A tyrosine on one strand of the target, a winged helix-turn-helix transcriptional regulator from Methanobrevibacter, lay at the heart of the binding site, with two phenylalanines toward one end and a polar helix at the other. An 85-residue minibinder addressed this surface mainly through its first helix. All structures and binding outcomes described here were computed, and none was measured in the laboratory.

Target sequence: MASLQKTLASWNLLEIKDKELLNFLVGREGGKTSILILDLILQKPYNKNQIARQLGLDYNTVNYHIKIMCDHNYVTAERFEKSVFYYPTEKFNKARHEYTILKEYVLNR

Starting binder sequence: MKKEKEESLYRLQFLANRLEVAMYIYEKLKKNPKSLQRYKKVAREVRKELKKLGYEVGDSISARQLLKIAKKFLKNNGAFLDDLE

Backbone model:
């Protein structure tokens, strides 16, 4: 408790304003996998099969994370016939500064 | 940076991705009037957002050139968040 709270303070997590993003990346299992997927689609749009191949992840794992990201409105699903493309929303683009802070914590803890 | 400029940069970032998808659909998946209309609409939105940011692009350039300009503009403006001084 005290050690964890001191760690959060040293990473400035107590000052994070976006509590939804904090919970999404830190407050649940799978934040690290979500970060891998988000960092990939920050480079360019991808479909789920491409994400799975690029990251060496099981398709059902990718599908689970993409669904949660879409539910949070962090990622948009752009459909054309049978194809679906995923890329960040304006909401996520606005959150990029605090995303970077939280990512460093999750990846380096 | 003014709040209005930041909002336009966030939107331009989103629209650049959308243009890339629209181009891929038209060029690689299905070349028809519907995909062409989608591509033209997104290109107009990208031009509009760039104009709000002080950069006007003529209608005669290709979408591939437009996408390159938008991505370069985003990179030069420090993305968005806090990479600018």
């Amino acid at each position: 408790m005290a050690s964890l709270q001191k760690t959060l303070a040293s990473w400035n997590l107590l000052e994070i304003k976006d509590k939804e993003l904090l919970n999404f990346l830190v407050g649940r299992e799978g934040g690290k996998t979500s970060i891998l997927i988000l960092d990939l689609i920050l480079q360019k749009p991808y479909n789920k099969n491409q994400i799975a191949r690029q990251l060496g992840l099981d398709y059902n794992t990718v599908n689970y994370h993409i669904k949660i990201m879409c539910d949070h409105n962090y990622v948009t699903a752009e459909r054309f016939e049978k194809s679906v493309f995923y890329y960040p929303t304006e909401k996520f683009n606005k959150a990029r500064h605090e995303y970077t802070i939280l990512k460093e914590y999750v990846l380096n803890r | 940076m003014k709040k209005e400029k930041e909002e336009s940069l966030y939107r331009l970032q989103f629209l650049a991705n959308r243009l890339e998808v629209a181009m891929y659909i038209y060029e690689k998946l299905k070349k028809n009037p519907k995909s062409l209309q989608r591509y033209k609409k997104v290109a107009r939105e990208v031009r509009k957002e760039l104009k709000k940011l002080g950069y006007e692009v003529g209608d005669s350039i290709s979408a591939r050139q437009l996408l390159k300009i938008a991505k370069k503009f985003l990179k030069n403006n420090g993305a968005f968040l806090d990479d600018l001084e």

Each design added a mutation to the running best, initially the starting binder, and replaced it only if it came out ahead in the prediction. All mutations were in the binder.

The first design, p.Phe14Leu, changed a helix 1 residue whose ring rested against target Thr76, Tyr87, Thr89 and Glu90. Computed binding went down. Leucine still reached Tyr87 and Glu90 but neither threonine. Elsewhere, binder Tyr10 lost a backbone hydrogen bond with target Asn93, and binder Glu20 gained contact with target Lys44. Hydrophobic character alone was apparently insufficient, probably because leucine covered less of this patch than a broad, flat ring.

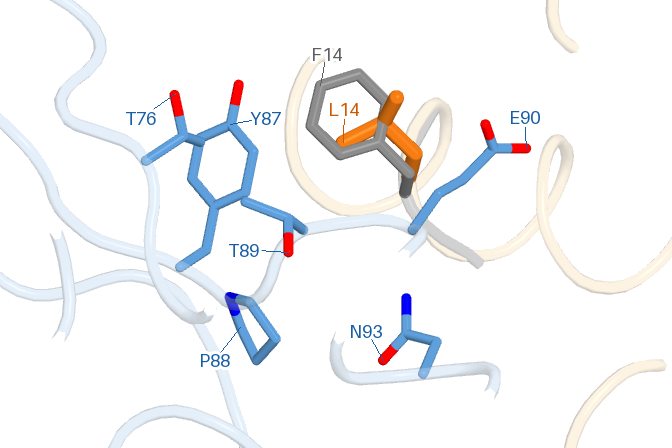
The p.Phe14Leu site with target Thr76, Tyr87, Thr89 and Glu90, showing the old side chain in gray, the new one in orange and target residues in blue. The close-ups each come from a single predicted structure, whose polar contacts are dashed; the text goes by what most predictions agree on, which may be fewer bonds.

Binder Glu20, also in helix 1, lay against target Pro45, and p.Glu20Gln removed its charge. The mutation was predicted to be tolerated, leaving the running best unchanged. Glutamine kept the proline contact, while binder Leu81 parted from target Arg96. Contact with the proline likely depended more on side-chain shape than on charge.

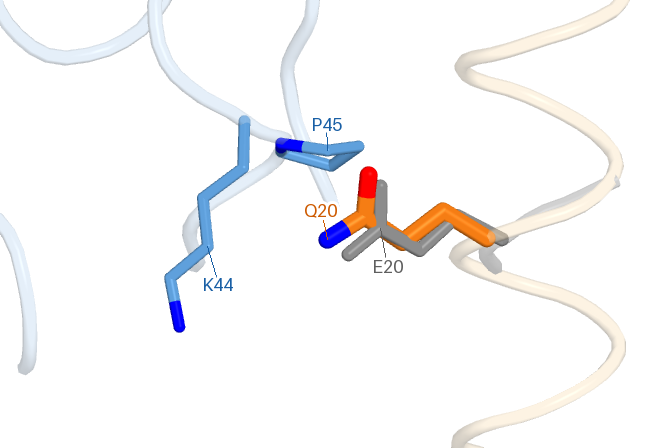
The p.Glu20Gln site beside target Lys44 and Pro45.

The mutation p.Arg18Tyr put an aromatic ring in place of a helix 1 arginine that leaned on target Tyr87. This design came out far behind in the prediction. The binder adopted a different pose, with its Tyr18 against target Trp11 and Ile16. A flexible, positive side chain may have suited the original site, near acidic target Glu78, better than a rigid ring, although the changed pose made any local explanation uncertain.

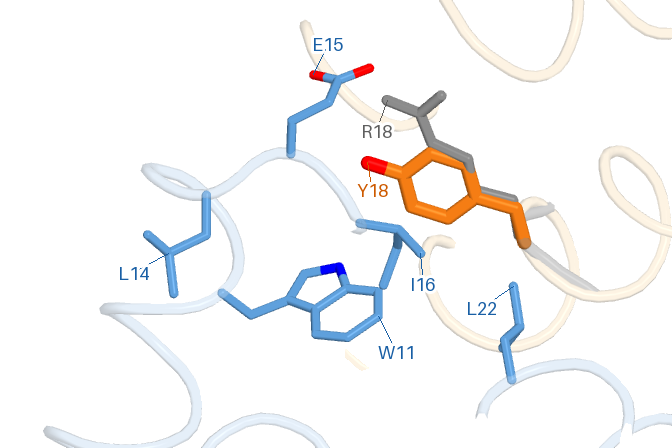
The p.Arg18Tyr site with target Trp11 and Ile16, the old binder laid onto the new pose.

In the loop after helix 1, p.Leu29His replaced a leucine that touched target Phe85. Computed binding went up, and the design became the running best. Histidine lay against target Phe80 and Glu81 instead, and binder Asn32 gained contact with Phe80 and a hydrogen bond to Glu81. Binder Gln13 lost its hydrogen bond to target Asn93, and binder Leu81 its contact with target Arg96. A polar residue probably helped the loop settle against this partly aromatic, partly charged edge of the site.

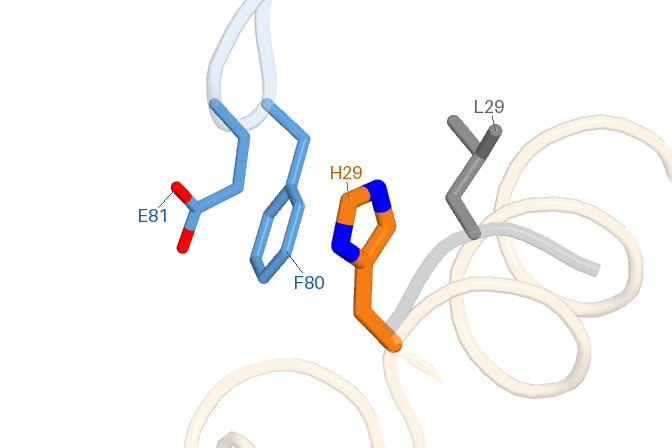
The p.Leu29His site with target Phe80 and Glu81, the old binder superimposed on the new pose.

The adjacent binder Lys28, at the end of helix 1, had no stable target contact before p.Lys28Glu reversed its charge. The mutation was predicted to strengthen binding and was carried forward together with His29. Both Glu28 and His29 now formed hydrogen bonds to target Ser83, although binder Tyr10 lost its backbone hydrogen bond with target Asn93. A carboxylate is a good acceptor for a serine hydroxyl, and this pairing plausibly secured the end of the helix.

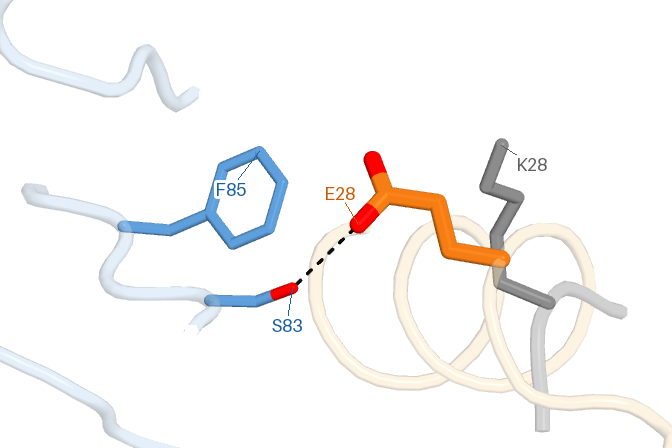
The p.Lys28Glu site near target Ser83 and Phe85.

With p.Ala22Leu, a larger hydrophobic side chain replaced a helix 1 alanine that made no lasting contact with the target. The design came out behind in the prediction. Leucine reached target Glu78, against which binder Arg18 and Ile25 also now pressed, while binder Asn17 lost contact with target Pro45. Crowding a carboxylate with nonpolar groups may have cost more in lost hydration than the added contact returned.

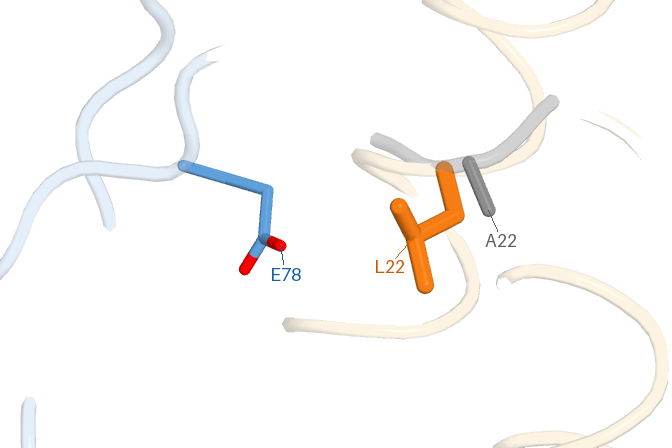
The p.Ala22Leu site beside target Glu78.

In helix 4, p.Asp83Ser removed the charge from a binder residue with no persistent target contact. Computed binding stayed about level, so the mutation was not kept. Serine likewise found no partner, suggesting that the position lay outside the interface.

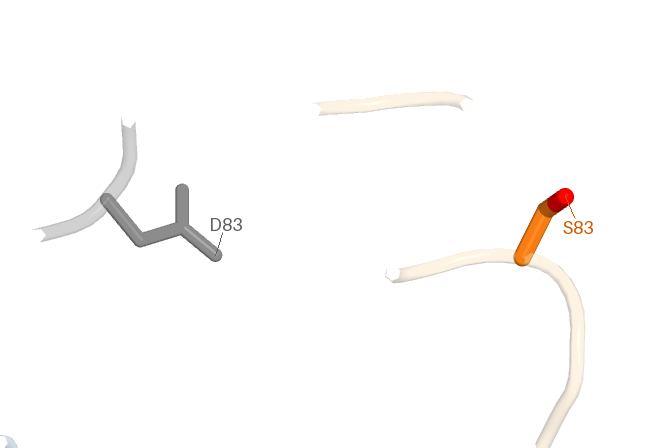
The p.Asp83Ser site, the old binder laid onto the new pose, with no target residue close enough to draw.

The design p.His29Asn returned to the binder loop, where histidine touched target Phe80 and Glu81 and hydrogen-bonded to Glu81 and Ser83. The exchange was predicted to be tolerated, and histidine remained in the running best. Asparagine kept the Phe80 contact and the Ser83 bond but let go of Glu81. Binder Glu28 gained contact with target Phe85, and binder Arg38 settled against target Glu78. Since asparagine matched histidine, which had outperformed leucine, hydrogen-bonding ability seemed to matter more here than a ring.

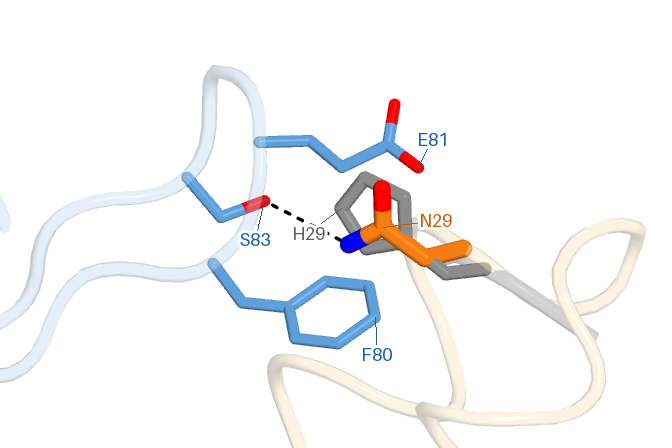
The p.His29Asn site with target Phe80, Glu81 and Ser83.

At the binder's C terminus, p.Glu85Tyr replaced a glutamate that had no steady partner on the target. Predicted binding was essentially unchanged, and the running best stood. Tyrosine made no lasting contact either, so its aromatic surface presumably went unused.

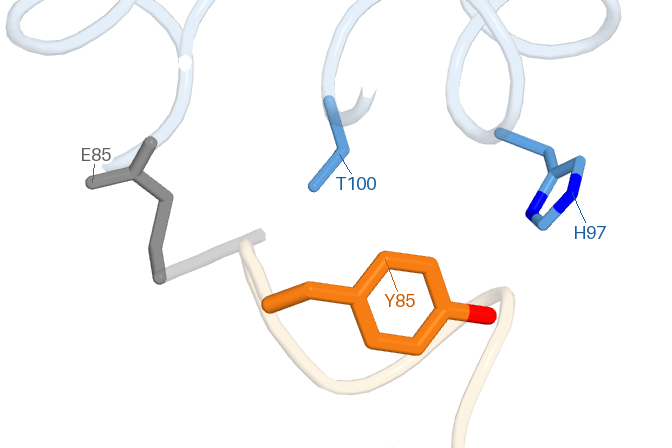
The p.Glu85Tyr site with target His97 and Thr100, the old binder overlaid on the new pose.

Binder Asn17, in helix 1, fitted against target Pro45 and Tyr87, and p.Asn17Gln lengthened it by a methylene group. This was predicted to weaken binding. Glutamine retained Tyr87 but lost Pro45. Because the amide was conserved, the likely cause was a poorer fit of the longer side chain between the two rings.

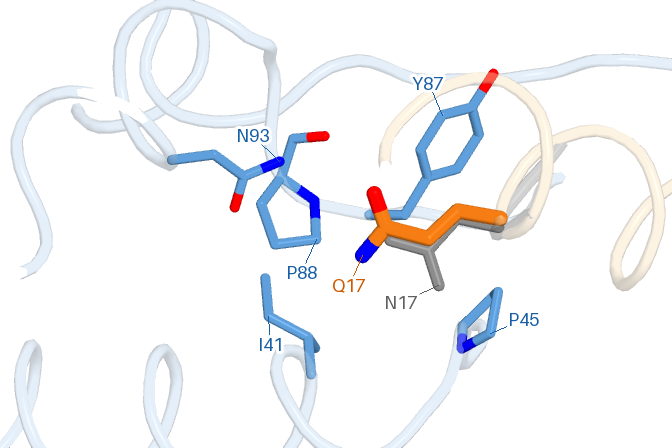
The p.Asn17Gln site with target Pro45, Tyr87 and their neighbors.

Near the start of helix 1, p.Glu7Asp shortened a residue that formed a salt bridge with target Lys94 while sitting close to the like charge of target Glu90. The design drew level in the prediction and was not adopted. Aspartate only grazed Lys94 and was no longer close to Glu90. Losing an attraction and a repulsion together may have left little net effect.

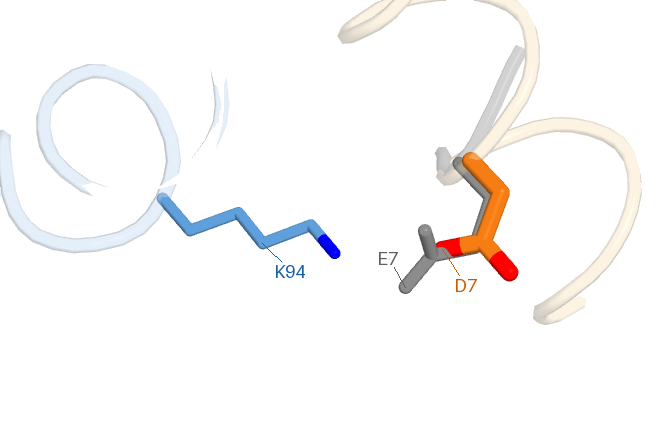
The p.Glu7Asp site beside target Lys94.

The mutation p.Leu81Val trimmed a helix 4 residue that no longer held any stable target contact in the running best. Computed binding hardly moved, and leucine was retained. Valine also stayed clear of the target, consistent with a minor role for this helix at the interface.

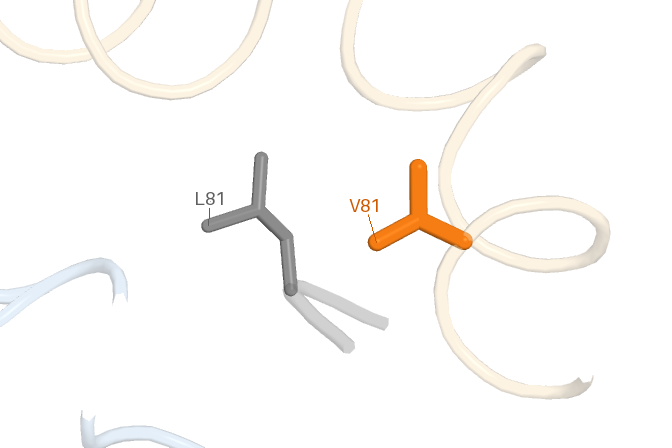
The p.Leu81Val site, the old binder superimposed on the new pose, with no target residue within drawing range.

Binder Tyr24, in helix 1, rested on target Phe85, and p.Tyr24Asn exchanged its ring for a small amide. The mutation was predicted to be damaging. Asparagine still touched Phe85, but a salt bridge between binder Arg18 and target Glu78, present in the running best, disappeared. The small polar group probably made a poorer partner for the phenyl ring and may have let the helix shift.

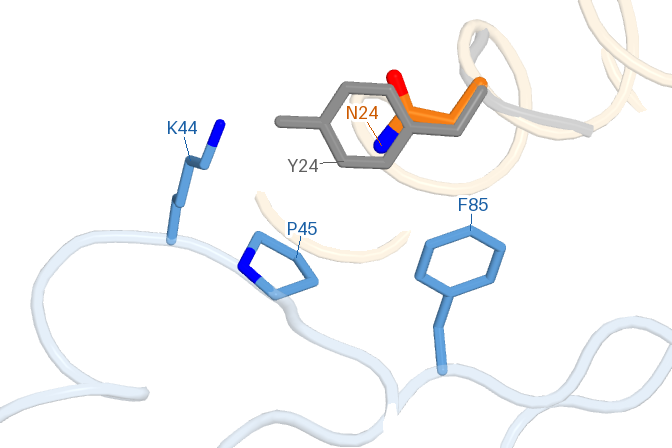
The p.Tyr24Asn site with target Lys44, Pro45 and Phe85.

In helix 4, p.Leu84Ala cut back a leucine that only brushed target Arg96. The prediction showed no appreciable change, and the running best was kept. Alanine had no regular contact with the target, so the original glancing contact had apparently contributed little.

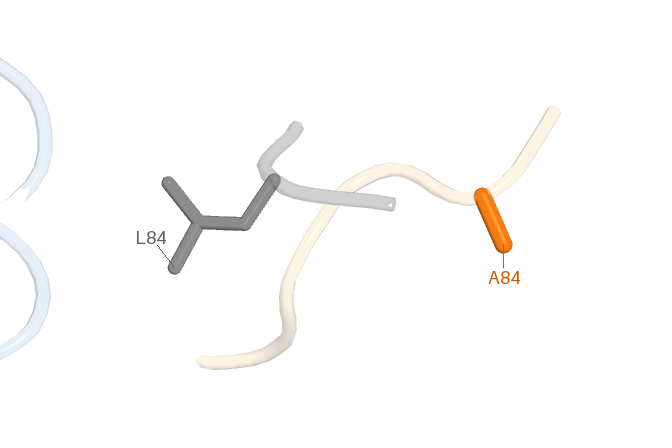
The p.Leu84Ala site, the old binder laid onto the new pose, with no target residue near enough to show.

The design p.Phe14Asp introduced a short acidic side chain where the binder's ring now met target Tyr87, Thr89 and Glu90. Computed binding went down. Aspartate made only marginal contact with target Tyr87, Pro88 and Asn93. Binder Gln13 no longer lay against target Asn93, nor binder Asn17 against target Pro45, although binder Tyr10 gained contact with target Glu90. Aspartate was probably too small and polar to replace the ring, and its charge may have been unwelcome near Glu90.

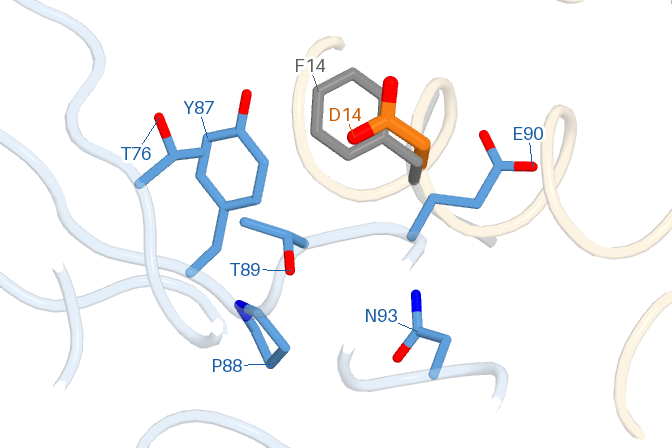
The p.Phe14Asp site with target Tyr87, Pro88, Thr89, Glu90 and Asn93.

At the same position, p.Phe14Arg substituted a long basic side chain for the ring that contacted target Tyr87, Thr89 and Glu90. It was predicted to weaken binding greatly. The binder could not be placed reliably on the target, so no contacts were available to explain the result. Taken with leucine and aspartate, it suggested that the patch favored a large, uncharged aromatic group, even over a charge complementary to Glu90.

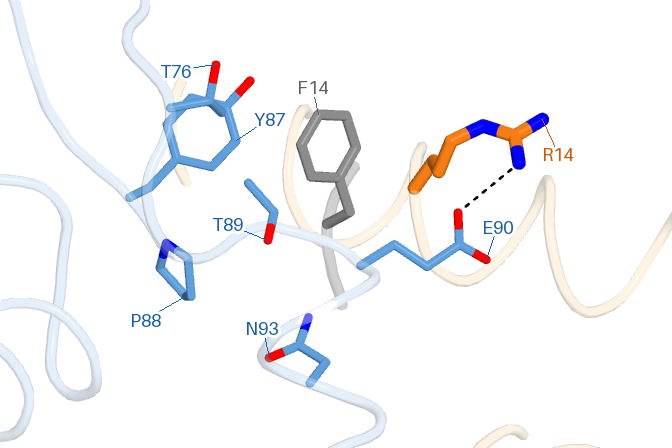
The p.Phe14Arg site with target Thr76, Tyr87, Thr89 and Glu90.

In helix 2, p.Arg38Lys changed a binder residue that formed a salt bridge with target Glu78. The mutation was predicted to be tolerated and was not carried forward. Lysine preserved the salt bridge and also lay against the glutamate, suggesting that either positive group could serve.

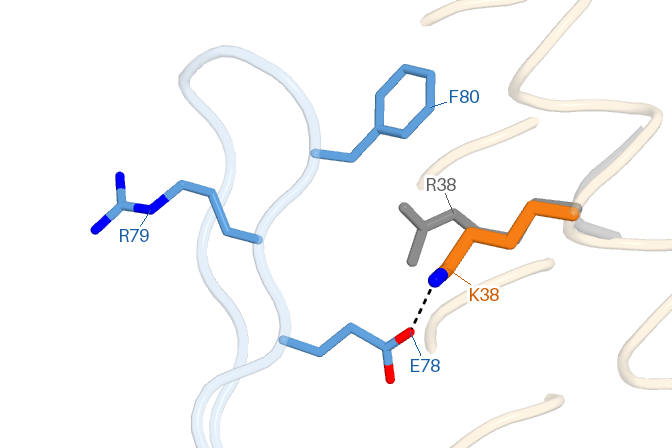
The p.Arg38Lys site with target Glu78, Arg79 and Phe80.

The best design overall was p.Lys28Glu+p.Leu29His, which came out far ahead of the starting binder in the prediction and had a confidently modelled interface.

Final binder sequence: MKKEKEESLYRLQFLANRLEVAMYIYEEHKKNPKSLQRYKKVAREVRKELKKLGYEVGDSISARQLLKIAKKFLKNNGAFLDDLE

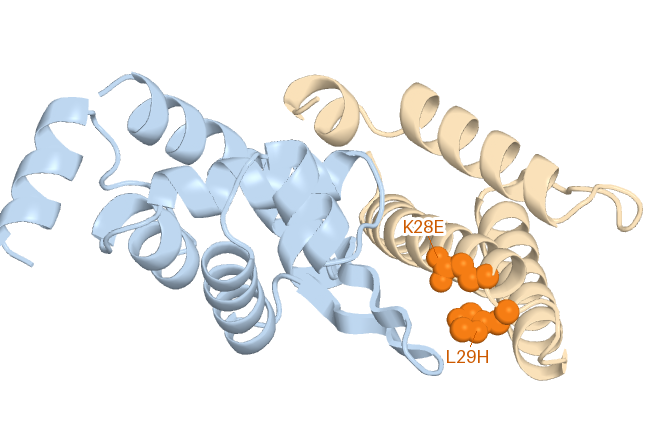
The whole final complex, with the target in pale blue, the binder in pale orange and the side chains of p.Lys28Glu+p.Leu29His as orange spheres.

The predictions favored a binder whose first helix fitted closely over target Pro45, Phe85 and Tyr87. Against the alternatives tried, they preferred aromatic rings at binder positions 14 and 24, the short amide of asparagine at 17, and arginine at 18, which reached both target Tyr87 and Glu78. Binder Val21 and Ile25 completed the modelled hydrophobic surface but were never varied. The gains came at the edge formed by target Phe80, Glu81 and Ser83, where the predictions favored histidine or asparagine at binder position 29 and glutamate at 28. Either arginine or lysine suited binder position 38, opposite target Glu78.

Conservative mutations at binder positions 7 and 20, and those near its C terminus, made little computed difference. The predictions argued against smaller or charged replacements for binder Phe14, a longer amide at 17, tyrosine at 18, a small polar group at 24, and hydrophobic bulk at 22 beside the target's Glu78.